Fitting a minibinder to an integron protein from Erythrobacteraceae

A surface built from strands, loops and a little helix poses a mixed chemical problem. Its nonpolar groups reward close covering, while its charged side chains and backbone amides need new partners for any water they give up. Here the surface belongs to an integron protein from Erythrobacteraceae, possibly a single domain of it, and the binder is a helical miniprotein of 84 residues. All structures and binding outcomes below are computed predictions, and none has been measured in an experiment.

The target sequence is: MLAACSQPQEDNAPADTAPVAAPAETVAPAPAAYDGPIPKPIRIGGDGPDFDACSTFAEVAEYDAEGEDKPYVHDAPSTSTKSRDILAAGQGVQICTSENGMSGIVYPGEDQTAADCGTAGPAATEENYTGPCRSGWVEKRFLETIAG

The starting binder is: NSSENIQKLIRLAEKLLKSVDKKYYAQYYLAKLMSRVPRIIDDEEAKEYLMERLRIMMGLDEGQKEELKEMVEEMIAFLKELRQ

Predicted starting complex, target first:
């Protein structure tokens, strides 16, 4: 009988834990689940027309290439979305935006240079990246930013 | 050609010089220089010279690091002359 179905779940292991209803000083929250578009385009030009379309350059940090913890490039700013690439240690990328603890990056693929990407100069307006270079979302912890 | 703006190009070229051994860094600084030279350099002959040299440098591969270094040093010297 469905009416005999489950009582409400008891999330009651820590009975004294305050709910998230607490107001202005909500502690640093866990990252929100991502519910936006998949794939999510990389926005460029967000710093305005006086700055480069992607204003930060970063290098991929060393990681254990034989391990499971790798700098995957995801379709959206969530590690649960499909990966489209894995970055190599020492590889350079441009950071164009950030969301959900991830960097939205643009980087040259095979037979491309950074100049081919078109992101080293200003964009007239903020827009989605539609250029020929590779792009996607990688966890910030894999990137060592270089003053640009 | 303001002296302050040319100095910004010199600083970018110096970063490029320090990065000749790192393919992705070098390509990044070359791309920045290629974007900014046309906006900063008013002298058409100097602009054409710099852009041609930058295009050549962009085409060098990792086995040509000494050529890249030499061309960057030459470009820095040219920019310092132009700043004066």
């Amino acid at each position: 009988m469905l009416a005999a179905c489950s009582q409400p779940q008891e999330d009651n292991a820590p009975a004294d834990t305050a709910p998230v209803a607490a107001p202005a000083e909500t502690v640093a929250p866990a990252p929100a689940a991502y519910d936006g578009p998949i794939p999510k385009p990389i926005r460029i030009g967000g710093d305005g027309p006086d700055f480069d379309a992607c204003s930060t350059f970063a290098e991929v940090a060393e990681y254990d290439a034989e391990g499971e913890d790798k700098p995957y490039v995801h379709d959206a700013p969530s590690t649960s979305t499909k990966s489209r690439d894995i970055l190599a240690a020492g590889q350079g990328v441009q950071i164009c935006t950030s969301e959900n603890g991830m960097s939205g990056i643009v980087y040259p693929g095979e037979d491309q240079t950074a100049a081919d990407c078109g992101t080293a100069g200003p964009a007239a307006t903020e827009e989605n990246y539609t250029g020929p270079c590779r792009s996607g979302w990688v966890e910030k912890r894999f990137l060592e930013t270089i003053a640009g | 050609n303001s002296s302050e703006n040319i100095q910004k190009l010199i600083r970018l070229a110096e970063k490029l010089l320090k990065s000749v051994d790192k393919k992705y860094y070098a390509q990044y600084y070359l791309a920045k220089l290629m974007s900014r030279v046309p906006r900063i350099i008013d002298d058409e002959e100097a602009k054409e010279y710099l852009m041609e040299r930058l295009r050549i440098m962009m085409g060098l591969d990792e086995g040509q690091k000494e050529e890249l270094k030499e061309m960057v040093e030459e470009m820095i010297a040219f920019l310092k002359e132009l700043r004066q």

Each step alters the working design, the best so far, and is judged against it. Replacements are always in the binder, which at the outset has no reliably predicted position on the target.

The first step changes alanine 31 to serine and lysine 32 to arginine, both in helix 2, and the design ranks lower. One replacement adds a hydroxyl and the other broadens a positive charge. Neither design has a dependable pose, so contacts cannot explain the result.

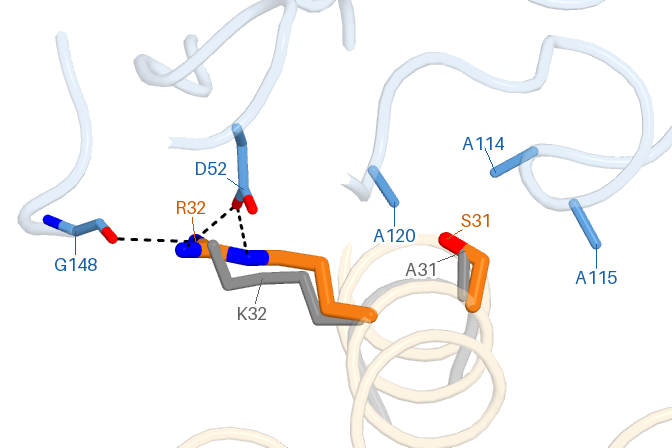
Alanine 31 to serine and lysine 32 to arginine, with old side chains in gray, new ones in orange, and target Asp52, Ala114, Ala115 and Ala120 in blue. Throughout, dashed lines are the polar contacts of just the one model drawn; only those that persist from model to model count as bonds in the text.

Changing serine 35 to threonine, also in helix 2, is computed to be unfavorable. Threonine branches close to the backbone, which generally suits helices poorly, but any effect at the interface is unknown while the pose is uncertain.

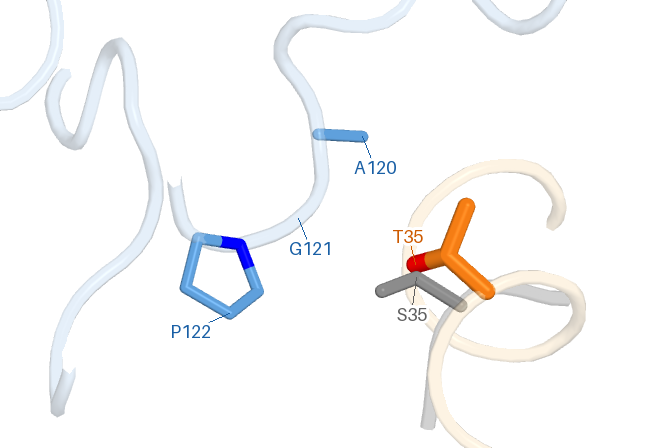
Serine 35 to threonine, with target Ala120, Gly121 and Pro122.

Alanine 31 to arginine gives a poorer predicted binder. A methyl group becomes a long, charged chain, and the binder still finds no definite place on the target.

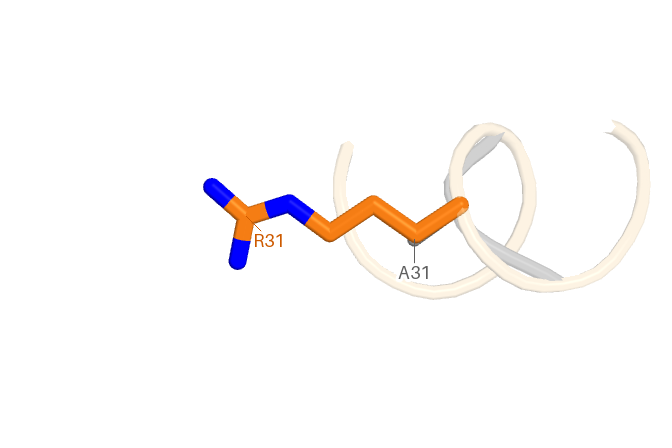
Alanine 31 to arginine, with the old binder laid onto the new pose and no target residue close enough to draw.

With lysine 15 to leucine, in helix 1, predicted affinity falls. Trading a charge for nonpolar surface here leaves the pose unresolved, with no trustworthy contacts to interpret.

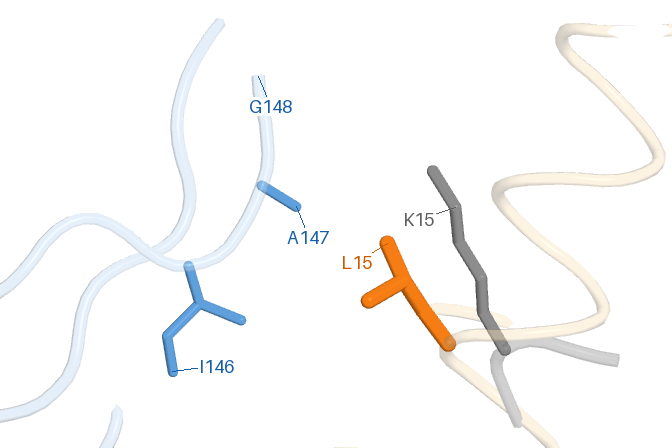
Lysine 15 to leucine, with target Ile146, Ala147 and Gly148.

Alanine 31 to glycine ranks lower, again without a settled pose. Alanine has now outranked both larger and smaller residues, perhaps because it combines compactness with a strong preference for helix.

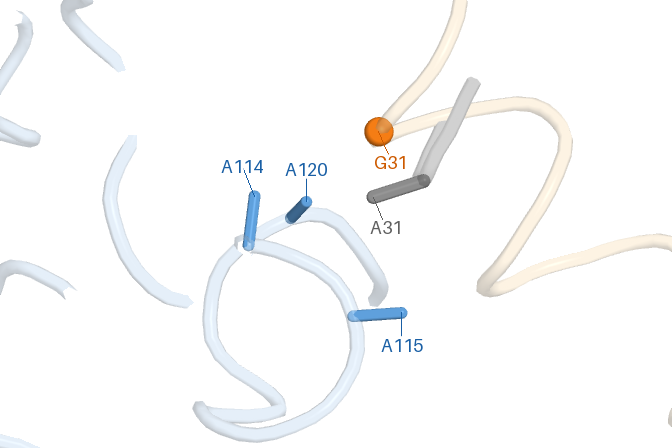
Alanine 31 to glycine, with target Ala114, Ala115 and Ala120.

The next step pairs methionine 34 to phenylalanine with arginine 39 to glutamine, and the result is expected to be a weaker binder. Helix 2 gains a rigid ring and loses a charge. The docking remains uncertain, and the two effects cannot be separated.

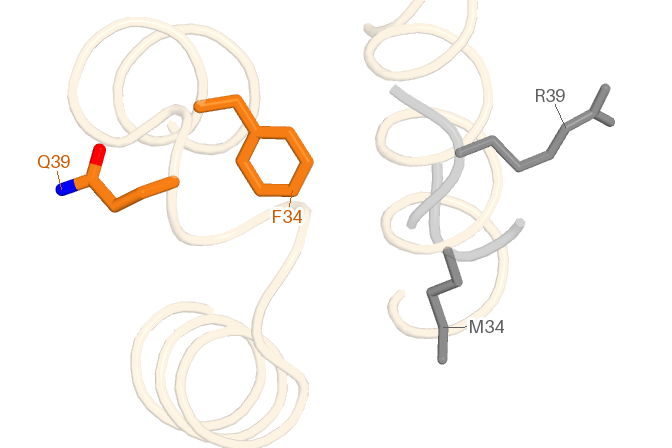
Methionine 34 to phenylalanine and arginine 39 to glutamine, with the old binder laid onto the new pose and no target residue near enough to draw.

Tyrosine 28 to aspartate is computed to be unfavorable. A broad aromatic face on helix 2 gives way to a short acid, though no reliable contacts show why this matters. The starting sequence is still the working design.

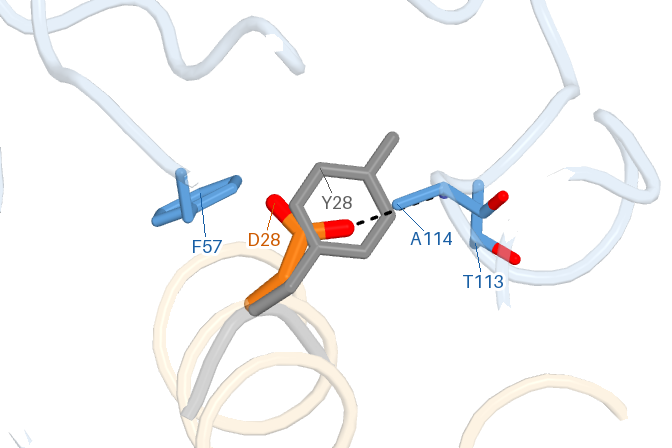
Tyrosine 28 to aspartate, with the old binder laid onto the new pose, beside target Phe57, Thr113 and Ala114.

Tyrosine 25 to alanine, in helix 2, gives a better predicted binder and is carried forward. The binder now takes a defined position, with Ala25 just grazing Phe57 and Glu59 on a target strand. Since alanine itself offers so little contact, the likely gain is the removal of a ring that hindered this arrangement.

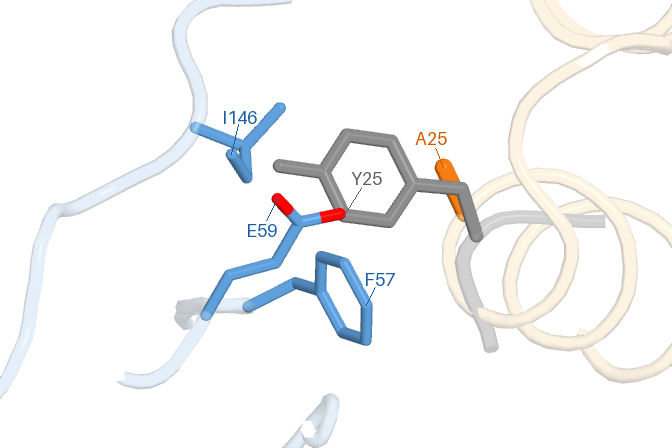
Tyrosine 25 to alanine, with target Phe57, Glu59 and Ile146.

On changing glutamine 27 to tryptophan, predicted affinity falls sharply. The glutamine, in helix 2, only brushes target Thr113 and Ala114, and with tryptophan the defined pose disappears. There may be too little room here for an indole ring.

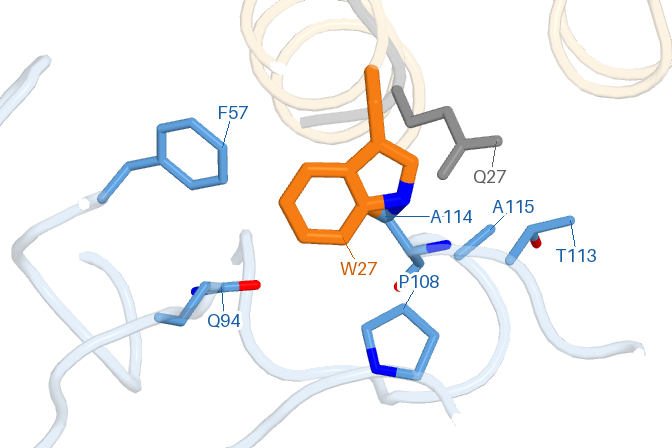
Glutamine 27 to tryptophan, with target Phe57, Gln94, Thr113 and Ala114.

Alanine 25 to leucine ranks far higher and becomes the working design. Where alanine hardly reaches the target, leucine rests against its Phe57 and Ile146. A branched aliphatic chain seems to suit this nonpolar patch, burying more of it than alanine without the length, rigidity and hydroxyl of tyrosine.

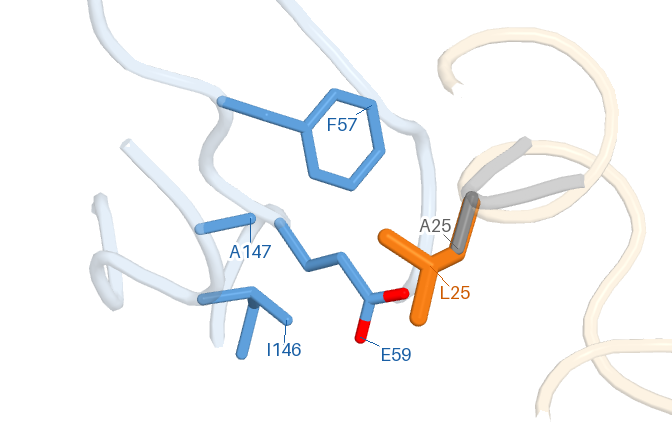
Alanine 25 to leucine, with target Phe57, Glu59, Ile146 and Ala147.

Phenylalanine 78 to tyrosine leaves predicted affinity about the same and is not kept. Neither ring, in helix 4, has a lasting contact with the target, so the added hydroxyl has no evident partner there.

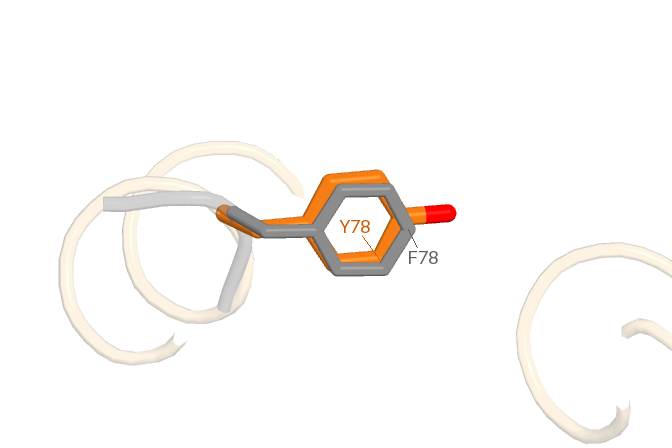
Phenylalanine 78 to tyrosine, with no target residue close enough to draw.

Tyrosine 28 to leucine gives a far poorer predicted binder. Tyrosine lies against target Phe57 and Gln94, and leucine retains both while also reaching Gly92. Its neighbors shift, however: binder Tyr24 and Leu25 lose their hold on Phe57, binder Tyr29 and Lys32 meet that ring instead, and binder Lys22 forms a salt bridge with target Glu59. The tyrosine may therefore help set how the whole helix lies, a role the new contacts do not make up for.

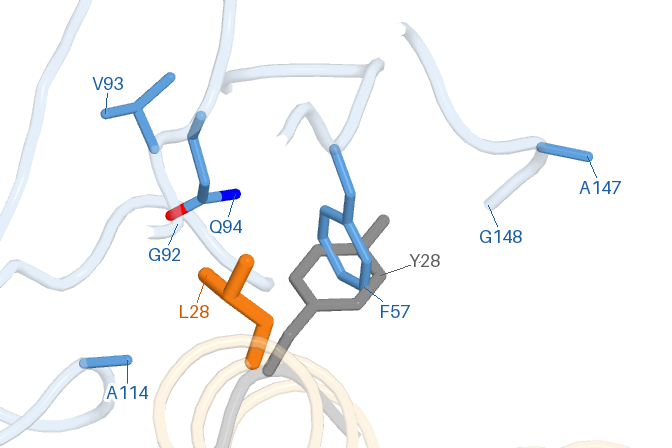
Tyrosine 28 to leucine, with target Phe57, Gly92 and Gln94.

Lysine 22 to arginine, in a loop, together with leucine 25 to serine, is computed to be strongly unfavorable. Lysine scarcely meets target Glu59, whereas arginine forms a salt bridge with it and serine adds a hydrogen bond. Binder Gln27 also gains contact with target Thr113 and the Ala114 backbone, and binder Tyr28 with target Ala147. Against this, the leucine's packing is gone, binder Tyr24 leaves target Phe57, and binder Met34 leaves target Ala115. Polar bonds that compete with water probably cannot repay the lost nonpolar burial, although neither replacement is tested alone.

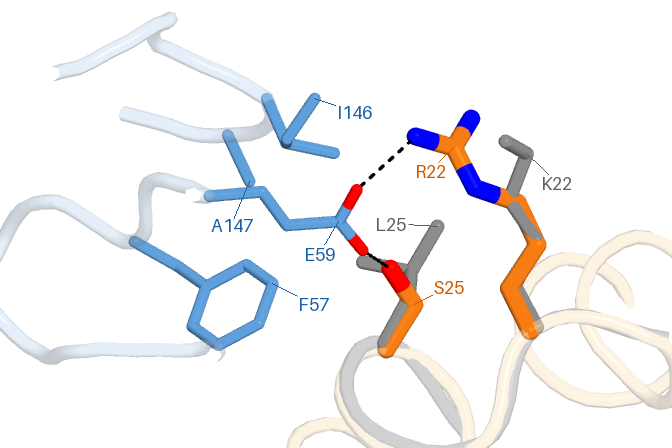
Lysine 22 to arginine and leucine 25 to serine, with target Phe57, Glu59 and Ile146.

Serine 35 to methionine ranks far lower. Serine skims the target loop at Ala120, Gly121 and Pro122. Methionine presses on that loop at Gly118, Ala120 and Gly121, while binder Met34 and Met58 both lose contact with target Ala115. The longer chain plausibly acts as a wedge, gaining local contact at its neighbors' expense.

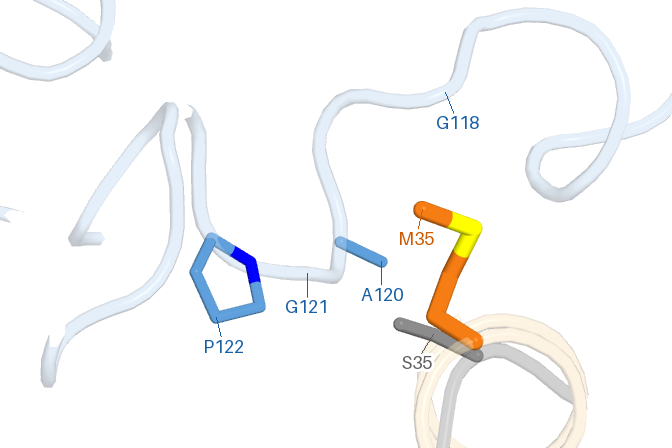
Serine 35 to methionine, with target Gly118, Ala120, Gly121 and Pro122.

With asparagine 1 to glutamine and methionine 58 to glutamine, predicted affinity rises, and both enter the working design. Met58, in helix 3, lies against target Thr113 and Ala115. Gln58 stays against Thr113 and adds a hydrogen bond to it, although neither it nor binder Met34 now covers Ala115. Position 1 makes no persistent target contact in either form. The amide's match to a polar threonine is thus the likelier cause, but the paired change cannot establish that.

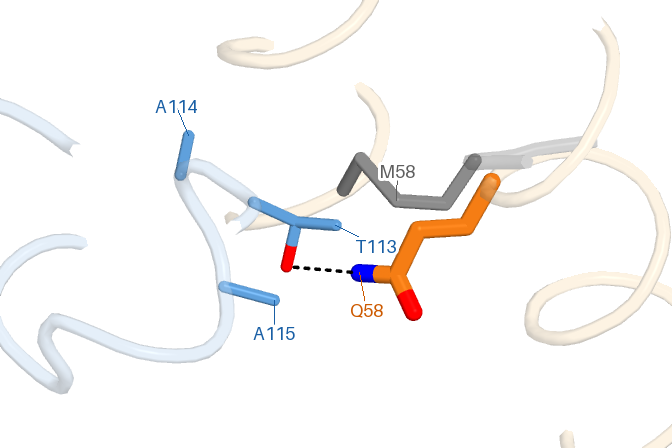
Methionine 58 to glutamine, with target Thr113, Ala114 and Ala115.

A design combining leucine 9 to asparagine with tyrosine 24 to glutamine is expected to be a weaker binder. Tyr24, in helix 2, spreads over target Phe57, Gly90, Gln91 and Gly92, while glutamine holds only Gly92, with a hydrogen bond to its backbone. Farther along, binder Arg36 loses its salt bridge to target Asp52 and its hydrogen bond to the Ala120 backbone. Loss of the flat ring may be responsible, but asparagine at position 9, which does not engage the target, could also unsettle helix 1.

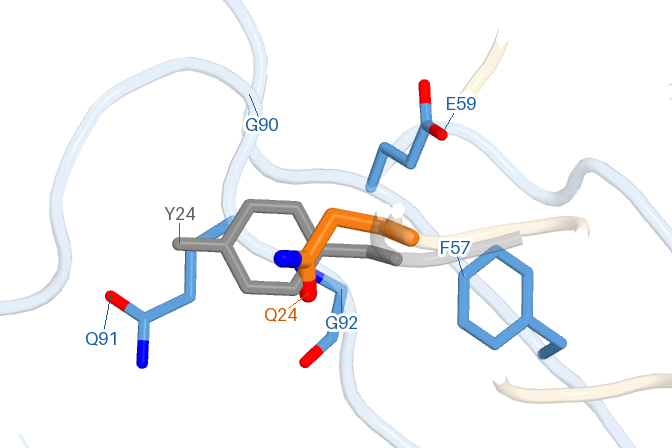
Tyrosine 24 to glutamine, with target Phe57, Gly90, Gln91 and Gly92.

Leucine 30 to isoleucine ranks about level with the working design and is not adopted. Although this position belongs to helix 2, neither isomer keeps a contact with the target.

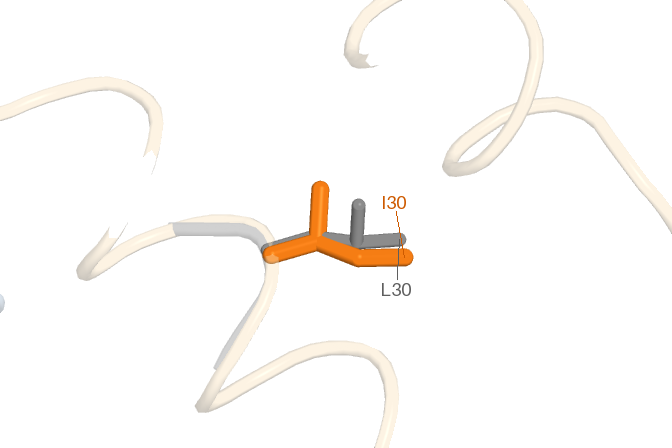
Leucine 30 to isoleucine, with no target residue near enough to draw.

Serine 35 to alanine with glutamate 74 to arginine makes little difference to predicted affinity, and neither is retained. Alanine, like serine, lightly touches target Ala120 and Gly121, though both it and binder Arg39 lose contact with target Pro122. Position 74, in helix 4, stays out of the interface with either charge. The serine hydroxyl appears to matter less than small size.

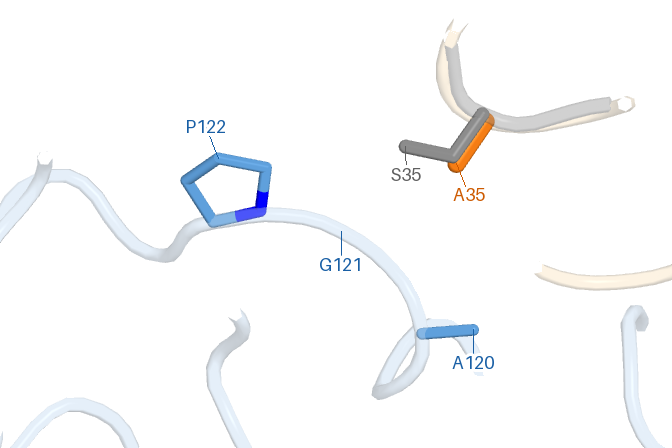
Serine 35 to alanine, with target Ala120, Gly121 and Pro122.

The best design overall carries asparagine 1 to glutamine, tyrosine 25 to leucine and methionine 58 to glutamine. It is a far better predicted binder than the start, and its interface is modelled with confidence.

Its sequence is: QSSENIQKLIRLAEKLLKSVDKKYLAQYYLAKLMSRVPRIIDDEEAKEYLMERLRIMQGLDEGQKEELKEMVEEMIAFLKELRQ

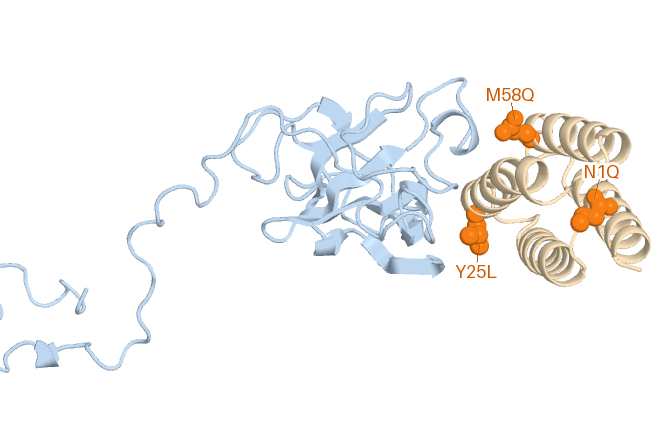
The final complex, with the target pale blue, the binder pale orange, and side chains that differ from the start as orange spheres.

The predictions favor a binder whose helix 2 gathers nonpolar side chains around target Phe57. Position 25 is best served by a medium-sized aliphatic residue, leucine, which also covers target Ile146. Aromatic rings flank it, with Tyr24 over the target's Gly90 to Gly92 stretch and Tyr28 against target Gln94. Farther along, small residues are preferred: alanine at 31 against target Ala114 and Ala115, and serine or alanine at 35 beside the target loop.

Polar side chains complete the modelled interface. Binder Lys32 and Arg36 pair their positive charges with target Asp52, Arg36 also bonds to the target's Ala120 backbone, Arg39 leans on target Pro122, and Gln58 offers an amide to target Thr113, though no step isolates these contributions. The predictions disfavor tyrosine at 25, a bulky ring at 27, long chains at 31 or 35, loss of the ring at 28, and trading the packing around target Phe57 for extra hydrogen bonds or salt bridges.